The starting design was a 90-residue minibinder that laid two helices across the strands and adjoining loops of its target, a cupin domain-containing protein from Bacteroidota. All structures and effects on binding described here were a prediction model's estimates, and none was measured.

Target sequence: MRCSFIHHGFCSHYVLCLYVTFEPGARSHWHSHPGGQMLLAIGGIGYYQERGKSIQILQKGDVVKCPPNVPHWHGASPAVAFMQVVITPNTATGRVTWMKPVTDMECANVKK

Starting binder: SPDEFFFKSIEFKLFIEGIKEGAKEAGISEKEAFKMVFKAIIVLAEKNKEYEKKNGEPLMTPEEAKEFLKEMKKHDPELGKEFEEVLKKQ

In silico complex, binder last:
């Protein structure tokens, strides 16, 4: 996830805090954070998935703590936008490692 | 773990300095940048018991909460009061 997306907040050498809106059907690439990440769902309906696990459906008030270096993605459900706050600490070792796009098939596997 | 995330290291101090740096780069005030982070931290703390029940570990340790409270009181006394109330309910 890059600082240039639909968001407000800030990025720095040591910490990132972004309020991010995903339009319906929009999603990040697979990625990881060396310092881990906390994600707070603040509106809409979102999807979150760690590699090797099933998709989690997120609604307002849900919290995800992504462990360091665990590949994951997040985005909005197909019909409803998703709004989240993310805090990524310890970015001195790297903010994010970007990986492959999330395929339509992977995203469609929400019920598993 | 959450414990290693925020605590007892240069990392927490760098986290705070990072908020100041981020404010400068984003062209927003330090007050605004800290408020963005602190509001999120307060909501995370409100979810702490529920999260721990489900996951076997908290989002935030008591030691991390103390450090955040100290910084909140310094940078935004009203948010510091709000956070203190949240911690009392836990």
């Amino acid at each position: 996830m890059r600082c240039s997306f639909i968001h407000h907040g800030f990025c720095s050498h040591y910490v990132l805090c972004l309020y991010v809106t995903f339009e319906p059907g929009a999603r990040s690439h697979w990625h990881s954070h060396p310092g881990g990440q906390m994600l707070l769902a603040i509106g809409g309906i979102g999807y979150y998935q760690e590699r090797g696990k099933s998709i989690q459906i997120l609604q307002k008030g849900d919290v995800v703590k992504c462990p360091p270096n665990v590949p994951h993605w997040h985005g909005a459900s197909p019909a409803v936008a998703f709004m989240q706050v993310v805090i990524t600490p310890n970015t001195a070792t790297g903010r994010v490692t970007w990986m492959k796009p999330v395929t339509d098939m992977e995203c469609a596997n929400v019920k598993k | 773990s959450p414990d290693e995330f925020f605590f007892k290291s240069i990392e927490f101090k760098l986290f705070i300095e990072g908020i100041k740096e981020g404010a400068k780069e984003a062209g927003i005030s330090e007050k605004e940048a800290f408020k963005m982070v602190f509001k999120a931290i307060i909501v995370l703390a409100e979810k702490n018991k529920e999260y721990e029940k489900k996951n076997g570990e908290p989002l935030m340790t008591p030691e991390e909460a103390k450090e955040f409270l100290k910084e909140m009181k310094k940078h935004d006394p009203e948010l510091g009061k709000e956070f203190e109330e949240v911690l009392k309910k836990q």

On the binder's first helix, Leu14 met target Tyr14, Phe15 rested on target Val15 and Ile87, and Gly18 and Glu21 hydrogen-bonded to the target's Ser12–His13 loop. Binder Ile19, Ala26, Ala33 and Val37 gathered around target Phe10. Along the second helix, Val43, Leu44 and Lys47 covered a patch that included target Met38, Leu40 and Val63, flanked by the binder's loop residues Phe5, Phe6 and Leu59.

Predicted affinity following Ser29Asp, Met36Ala and Leu59Ile turned out lower than at the start. Met36 had touched target His8, Gly9 and Tyr19, and alanine kept none of these contacts. Ile59 still met target Val63, now joined by binder Tyr51, and position 29 stayed off the interface. Losing the methionine was thus the likeliest cause, although it was not tested alone.

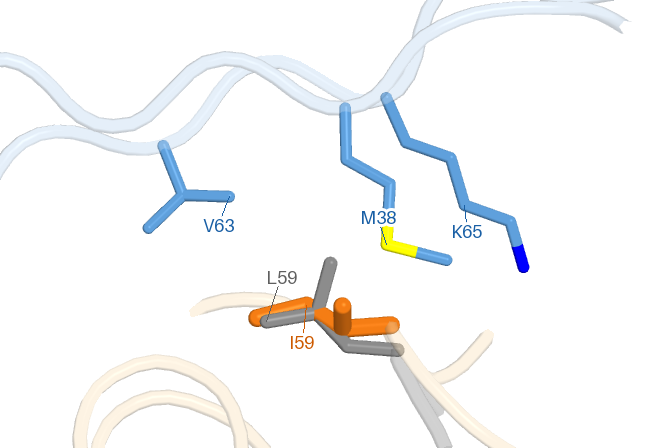
Leu59Ile beside target Met38, Val63 and Lys65, with the old side chain in gray, the new one in orange and target residues in blue. Here and below, any dashes link polar atoms that lie close in one sampled model; a bond that most other predictions lack is treated as absent in the text.

With Phe15Ala and Leu44Thr, the binder ended up binding far worse in the model, which found no reliable placement for it. Phe15 had covered target Val15 and Ile87, and Leu44 target Met38 and Val63. Smaller side chains probably left these nonpolar patches poorly filled.

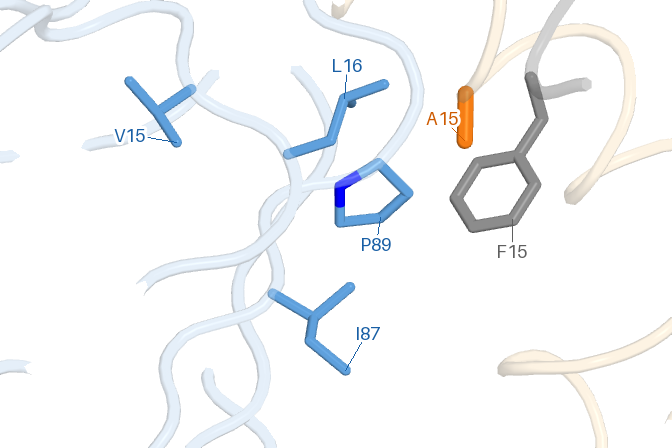
Phe15Ala with target Val15, Leu16, Ile87 and Pro89.

The computed verdict on Ile10Phe, Lys13Gln and Phe38Leu was that binding worsened. None of these positions made lasting contact with the target before or after, so the contacts offered no explanation.

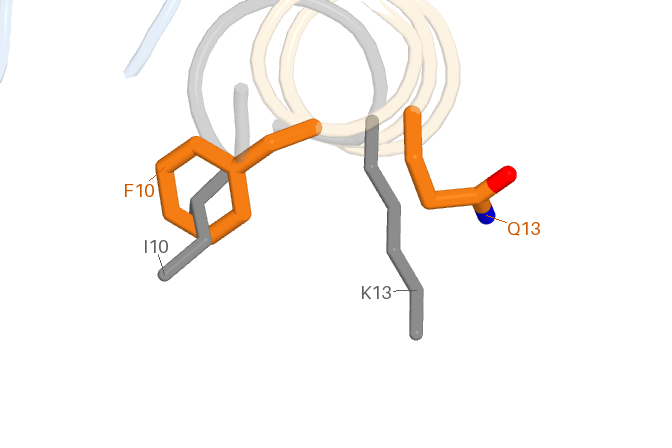
Ile10Phe and Lys13Gln, with no target residue near enough to draw.

Engagement of the target by the Ala23Met design was predicted to wane. Alanine had grazed target Phe10, whereas methionine found no stable partner and the binder shifted. The site may have lacked room for a long side chain.

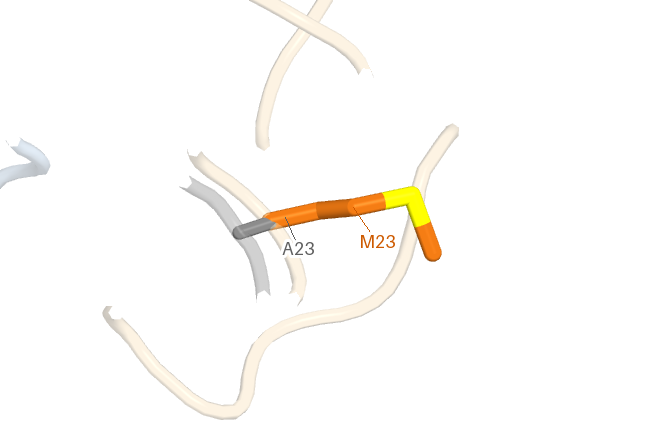
Ala23Met, with no target residue within drawing range.

The modeled complex suggested that Glu11Asn, Ala33Met and Leu59Glu greatly loosened binding relative to the running best, still the starting design. No dependable arrangement emerged. Glu11 had lacked a steady partner, but Ala33 had sat against target Phe10 and Leu59 against target Val63. Either crowding the ring or placing a charge beside the valine could have been responsible.

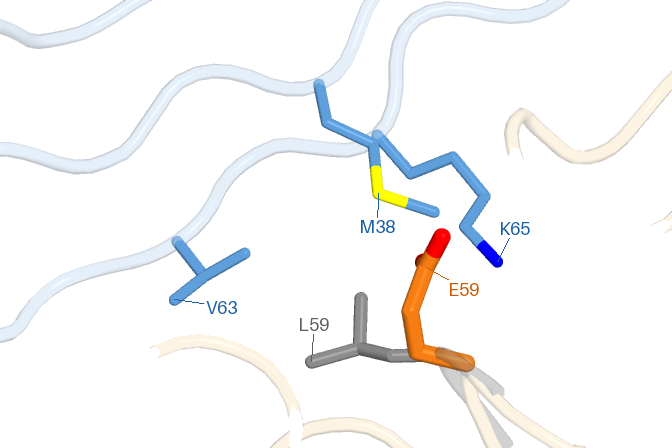
Leu59Glu, laid onto the earlier design's pose, with target Met38, Val63 and Lys65.

Computed affinity after Glu11Gln, Leu14Val and Ile19Ser was far lower, and the binder's position became uncertain. Leu14 had lain against target Tyr14 and Ile19 against target Phe10. A small, polar serine covers an aromatic ring poorly, which made it a plausible contributor.

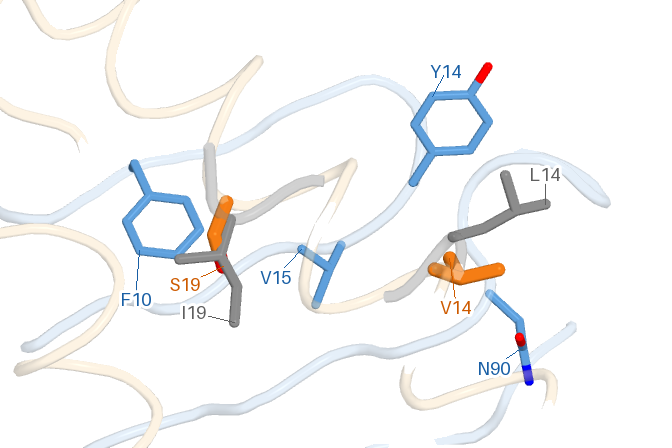
Ile19Ser and Leu14Val with target Phe10, Tyr14, Val15 and Asn90.

As for Glu21Phe, Leu44Val and Lys47His, the binder was expected to bind far worse and had no well-defined fit. Phenylalanine could not reproduce Glu21's hydrogen bond to the backbone of target His13, and valine offered less reach than Leu44 toward target Met38 and Val63. Lys47 had rested on target Gly61 and Val63. The effects could not be separated.

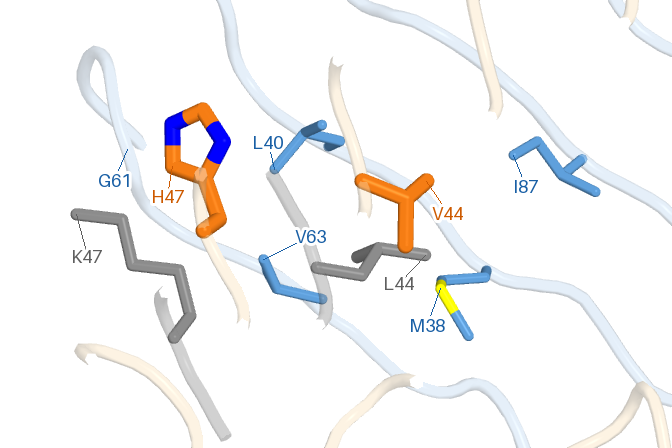
Leu44Val and Lys47His with target Met38, Leu40, Gly61, Val63 and Ile87.

For Phe5Gln, the model's verdict was that binding held about steady. The ring's contact with target Met38 disappeared, while binder Ile41 reached target Ile87, perhaps in compensation. The change was not carried forward.

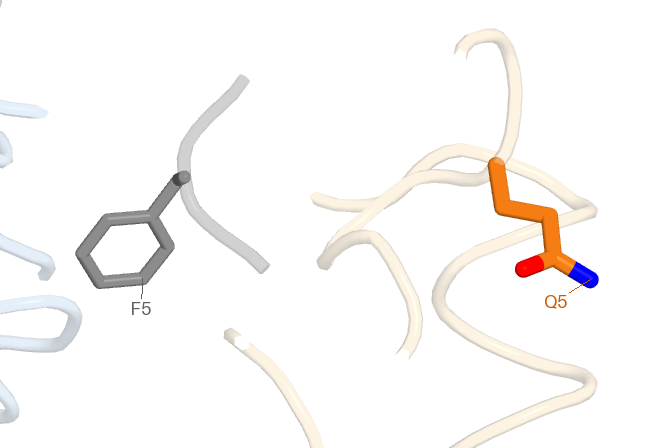
Phe5Gln, with the old binder laid onto the new pose and no target residue close enough to draw.

Predicted engagement by the design carrying Phe5Met, Gly18Ile and Leu59Met fell sharply, leaving no trustworthy placement. Phe5 and Leu59 had touched target Met38 and Val63, respectively, and methionine preserved their nonpolar character. Suspicion fell more on position 18, where a branched side chain might have prevented the close backbone hydrogen bond that glycine made to target Ser12.

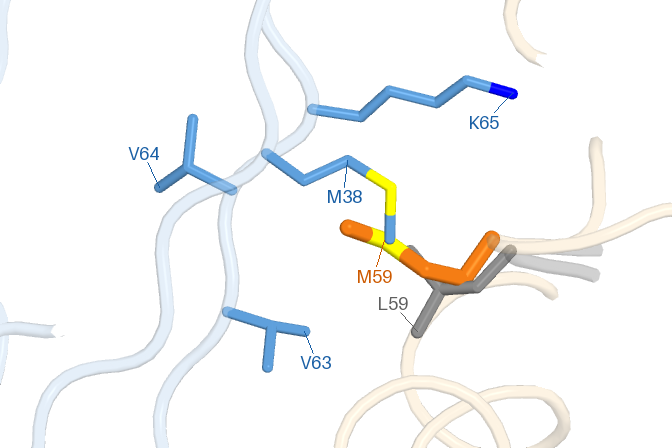
Leu59Met with target Met38, Val63, Val64 and Lys65.

Modeling indicated that Ala23Phe, Glu25Gln and Tyr51Trp loosened binding greatly, with no clear bound arrangement. The original residues had only brushed the target: Ala23 at its Phe10, Glu25 at its Cys11 and Ser12, and Tyr51 at its Val63 and Lys65. Excess bulk at position 23 would agree with the Ala23Met result, though the other changes may have contributed.

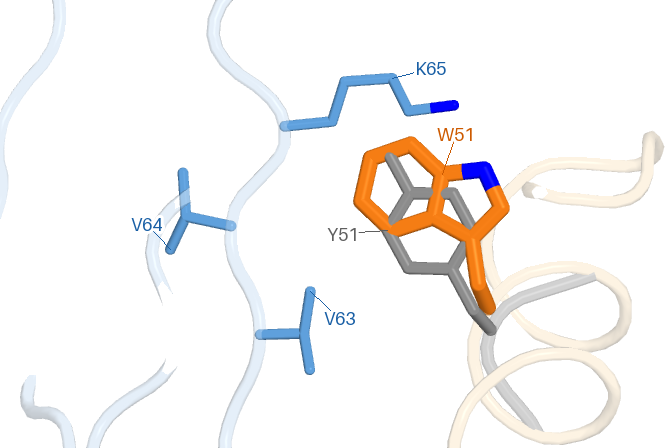
Tyr51Trp, laid onto the earlier design's pose, with target Val63, Val64 and Lys65.

Predicted affinity following Ala40Val turned out higher, and this design became the running best. Alanine had scarcely reached target Leu40, Val85 and Ile87, whereas valine settled against the latter two. Its extra methyl groups apparently filled a hydrophobic gap, outweighing the loss of binder Met36's backbone hydrogen bond to target Tyr19.

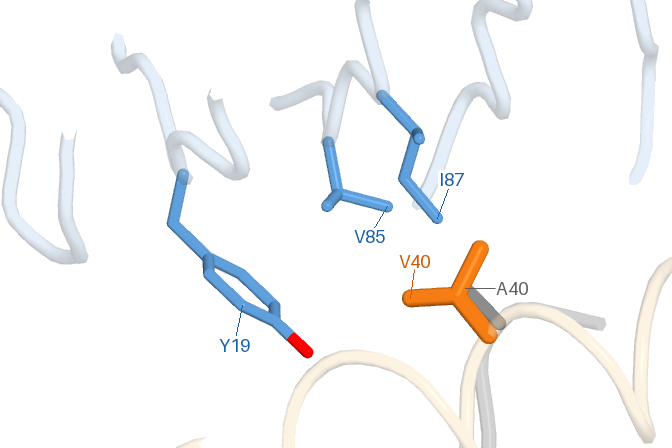
Ala40Val with target Tyr19, Val85 and Ile87.

With Lys47His added, the binder ended up binding worse in the model, and the change was dropped. Histidine stayed against target Val63 and replaced lysine's packing at target Gly61 with a hydrogen bond to that residue's backbone. Elsewhere, binder Glu21 lost its packing against target His13, a cost the new bond may not have repaid.

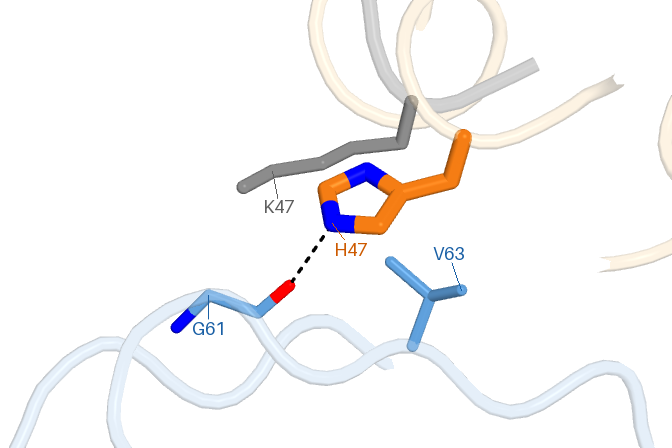
Lys47His with target Gly61 and Val63.

The computed verdict on Gly22Ile was much weaker binding, without a credible placement. Glycine had skimmed target Phe10, Cys11 and Ser12. Such light contact probably reflected a helix passing too close to the target to admit a large side chain.

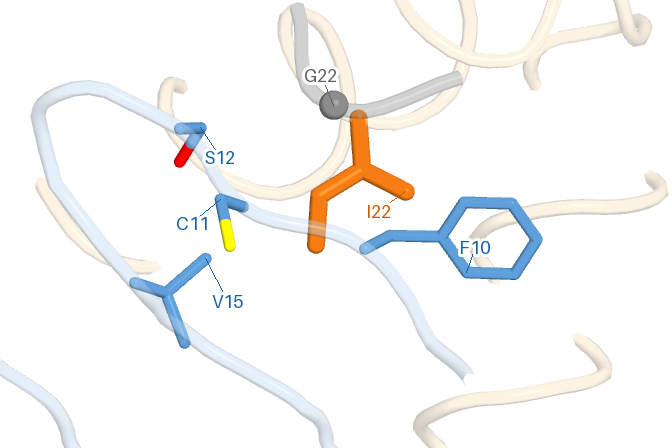
Gly22Ile with target Phe10, Cys11, Ser12 and Val15.

Engagement after Asp3Asn, Lys47His and Leu59Ala was predicted to intensify, and all three joined Val40 in the running best. Position 3, previously unengaged, and position 59, previously against target Met38 and Val63, both made backbone hydrogen bonds to target Lys65. His47 kept target Val63 but left Gly61. Binder Val37, Val40 and Ile41 gained contacts with target Ile87, Leu40 and Met38, respectively, while binder Glu21 released target His13. Since Lys47His alone had been unfavorable, the gain presumably depended on one or both accompanying changes, perhaps through a reseating of the second helix.

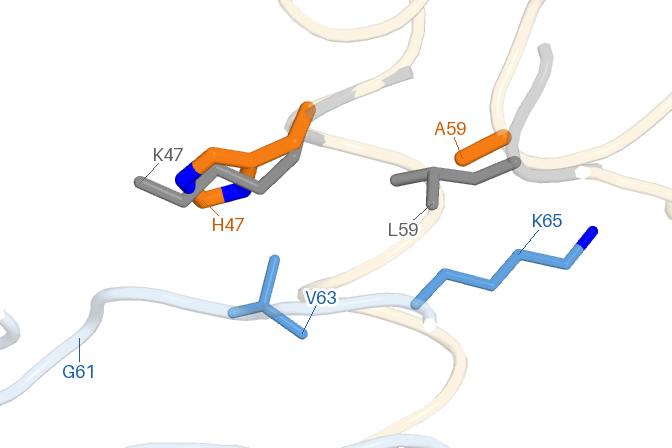
Lys47His and Leu59Ala beside target Gly61, Val63 and Lys65, with the old binder laid onto the new pose.

The modeled complex suggested that Leu14Glu and Asn55Glu tightened binding, and both were kept. Glu14 lay against target Tyr14 as leucine had. Asn55 had hardly met target Lys53, whereas the longer, negatively charged glutamate formed a salt bridge with it. That pairing was the more evident explanation, though no design isolated it.

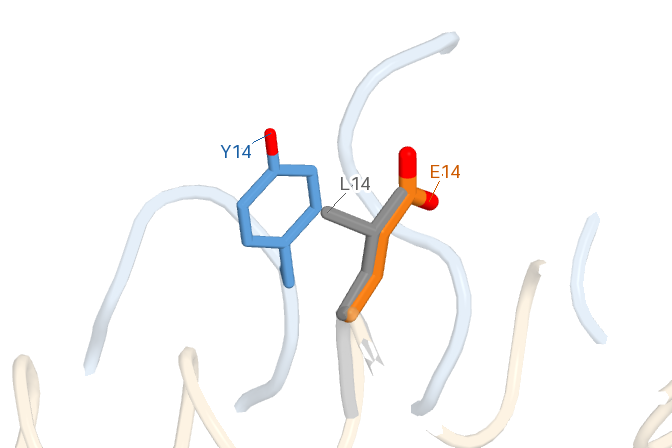
Leu14Glu with target Tyr14.

Predicted affinity following Phe6Arg, Val40Ala and His47Asn was far lower. Phe6 had nestled against target Met38, Lys65 and Pro89, whereas arginine brought a like charge near that lysine. Ala40 retained target Ile87 but lost Leu40 and Val85. Asn47 kept target Val63, which binder Tyr51 also reached, and hydrogen-bonded to the backbone of target Gly61. Binder Val37 and Val43 parted from target Ile87 and Val63, and the Glu55 salt bridge disappeared. Repulsion and poorer packing probably acted together.

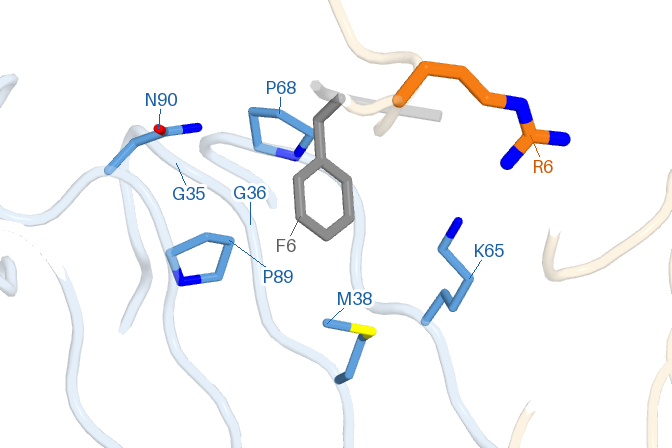
Phe6Arg with nearby target residues, including Met38, Lys65 and Pro89.

The best design overall carried Asp3Asn, Leu14Glu, Ala40Val, Lys47His, Asn55Glu and Leu59Ala. It had a well-defined modeled interface and was predicted to bind far better than the starting design.

Final binder: SPNEFFFKSIEFKEFIEGIKEGAKEAGISEKEAFKMVFKVIIVLAEHNKEYEKKEGEPAMTPEEAKEFLKEMKKHDPELGKEFEEVLKKQ

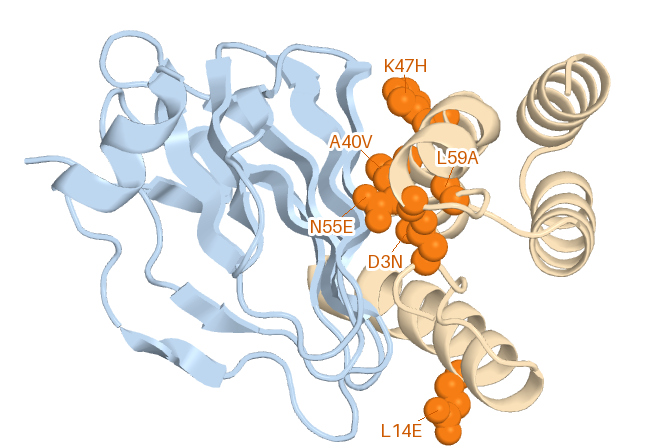
The final complex, with the target in pale blue, the binder in pale orange and side chains that differ from the start as orange spheres.

The predictions favored a binder that covered the target's exposed hydrophobic residues with closely fitted nonpolar side chains. Binder Ile19, Ala26, Ala33, Met36 and Val37 surrounded target Phe10. Binder Phe15 and Val40 covered the surface around target Ile87, where valine in place of alanine was the only gain traced to a single change. Binder Phe6, Ile41, Val43 and Leu44 spanned target Met38, Leu40 and Val63, while the ring of binder Phe5 appeared dispensable in the starting design.

At the rim, the favored combinations placed an acidic residue at binder position 55 opposite target Lys53, and an alanine at 59 whose backbone bonded to target Lys65. Histidine at 47 was retained only alongside other changes. The predictions argued against bulk at binder positions 22 and 23 and, less certainly, at 18 and 33. Combined changes also cautioned against shrinking the binder's hydrophobic anchors at 15, 19, 36 and 44, or bringing a positive charge close to target Lys65.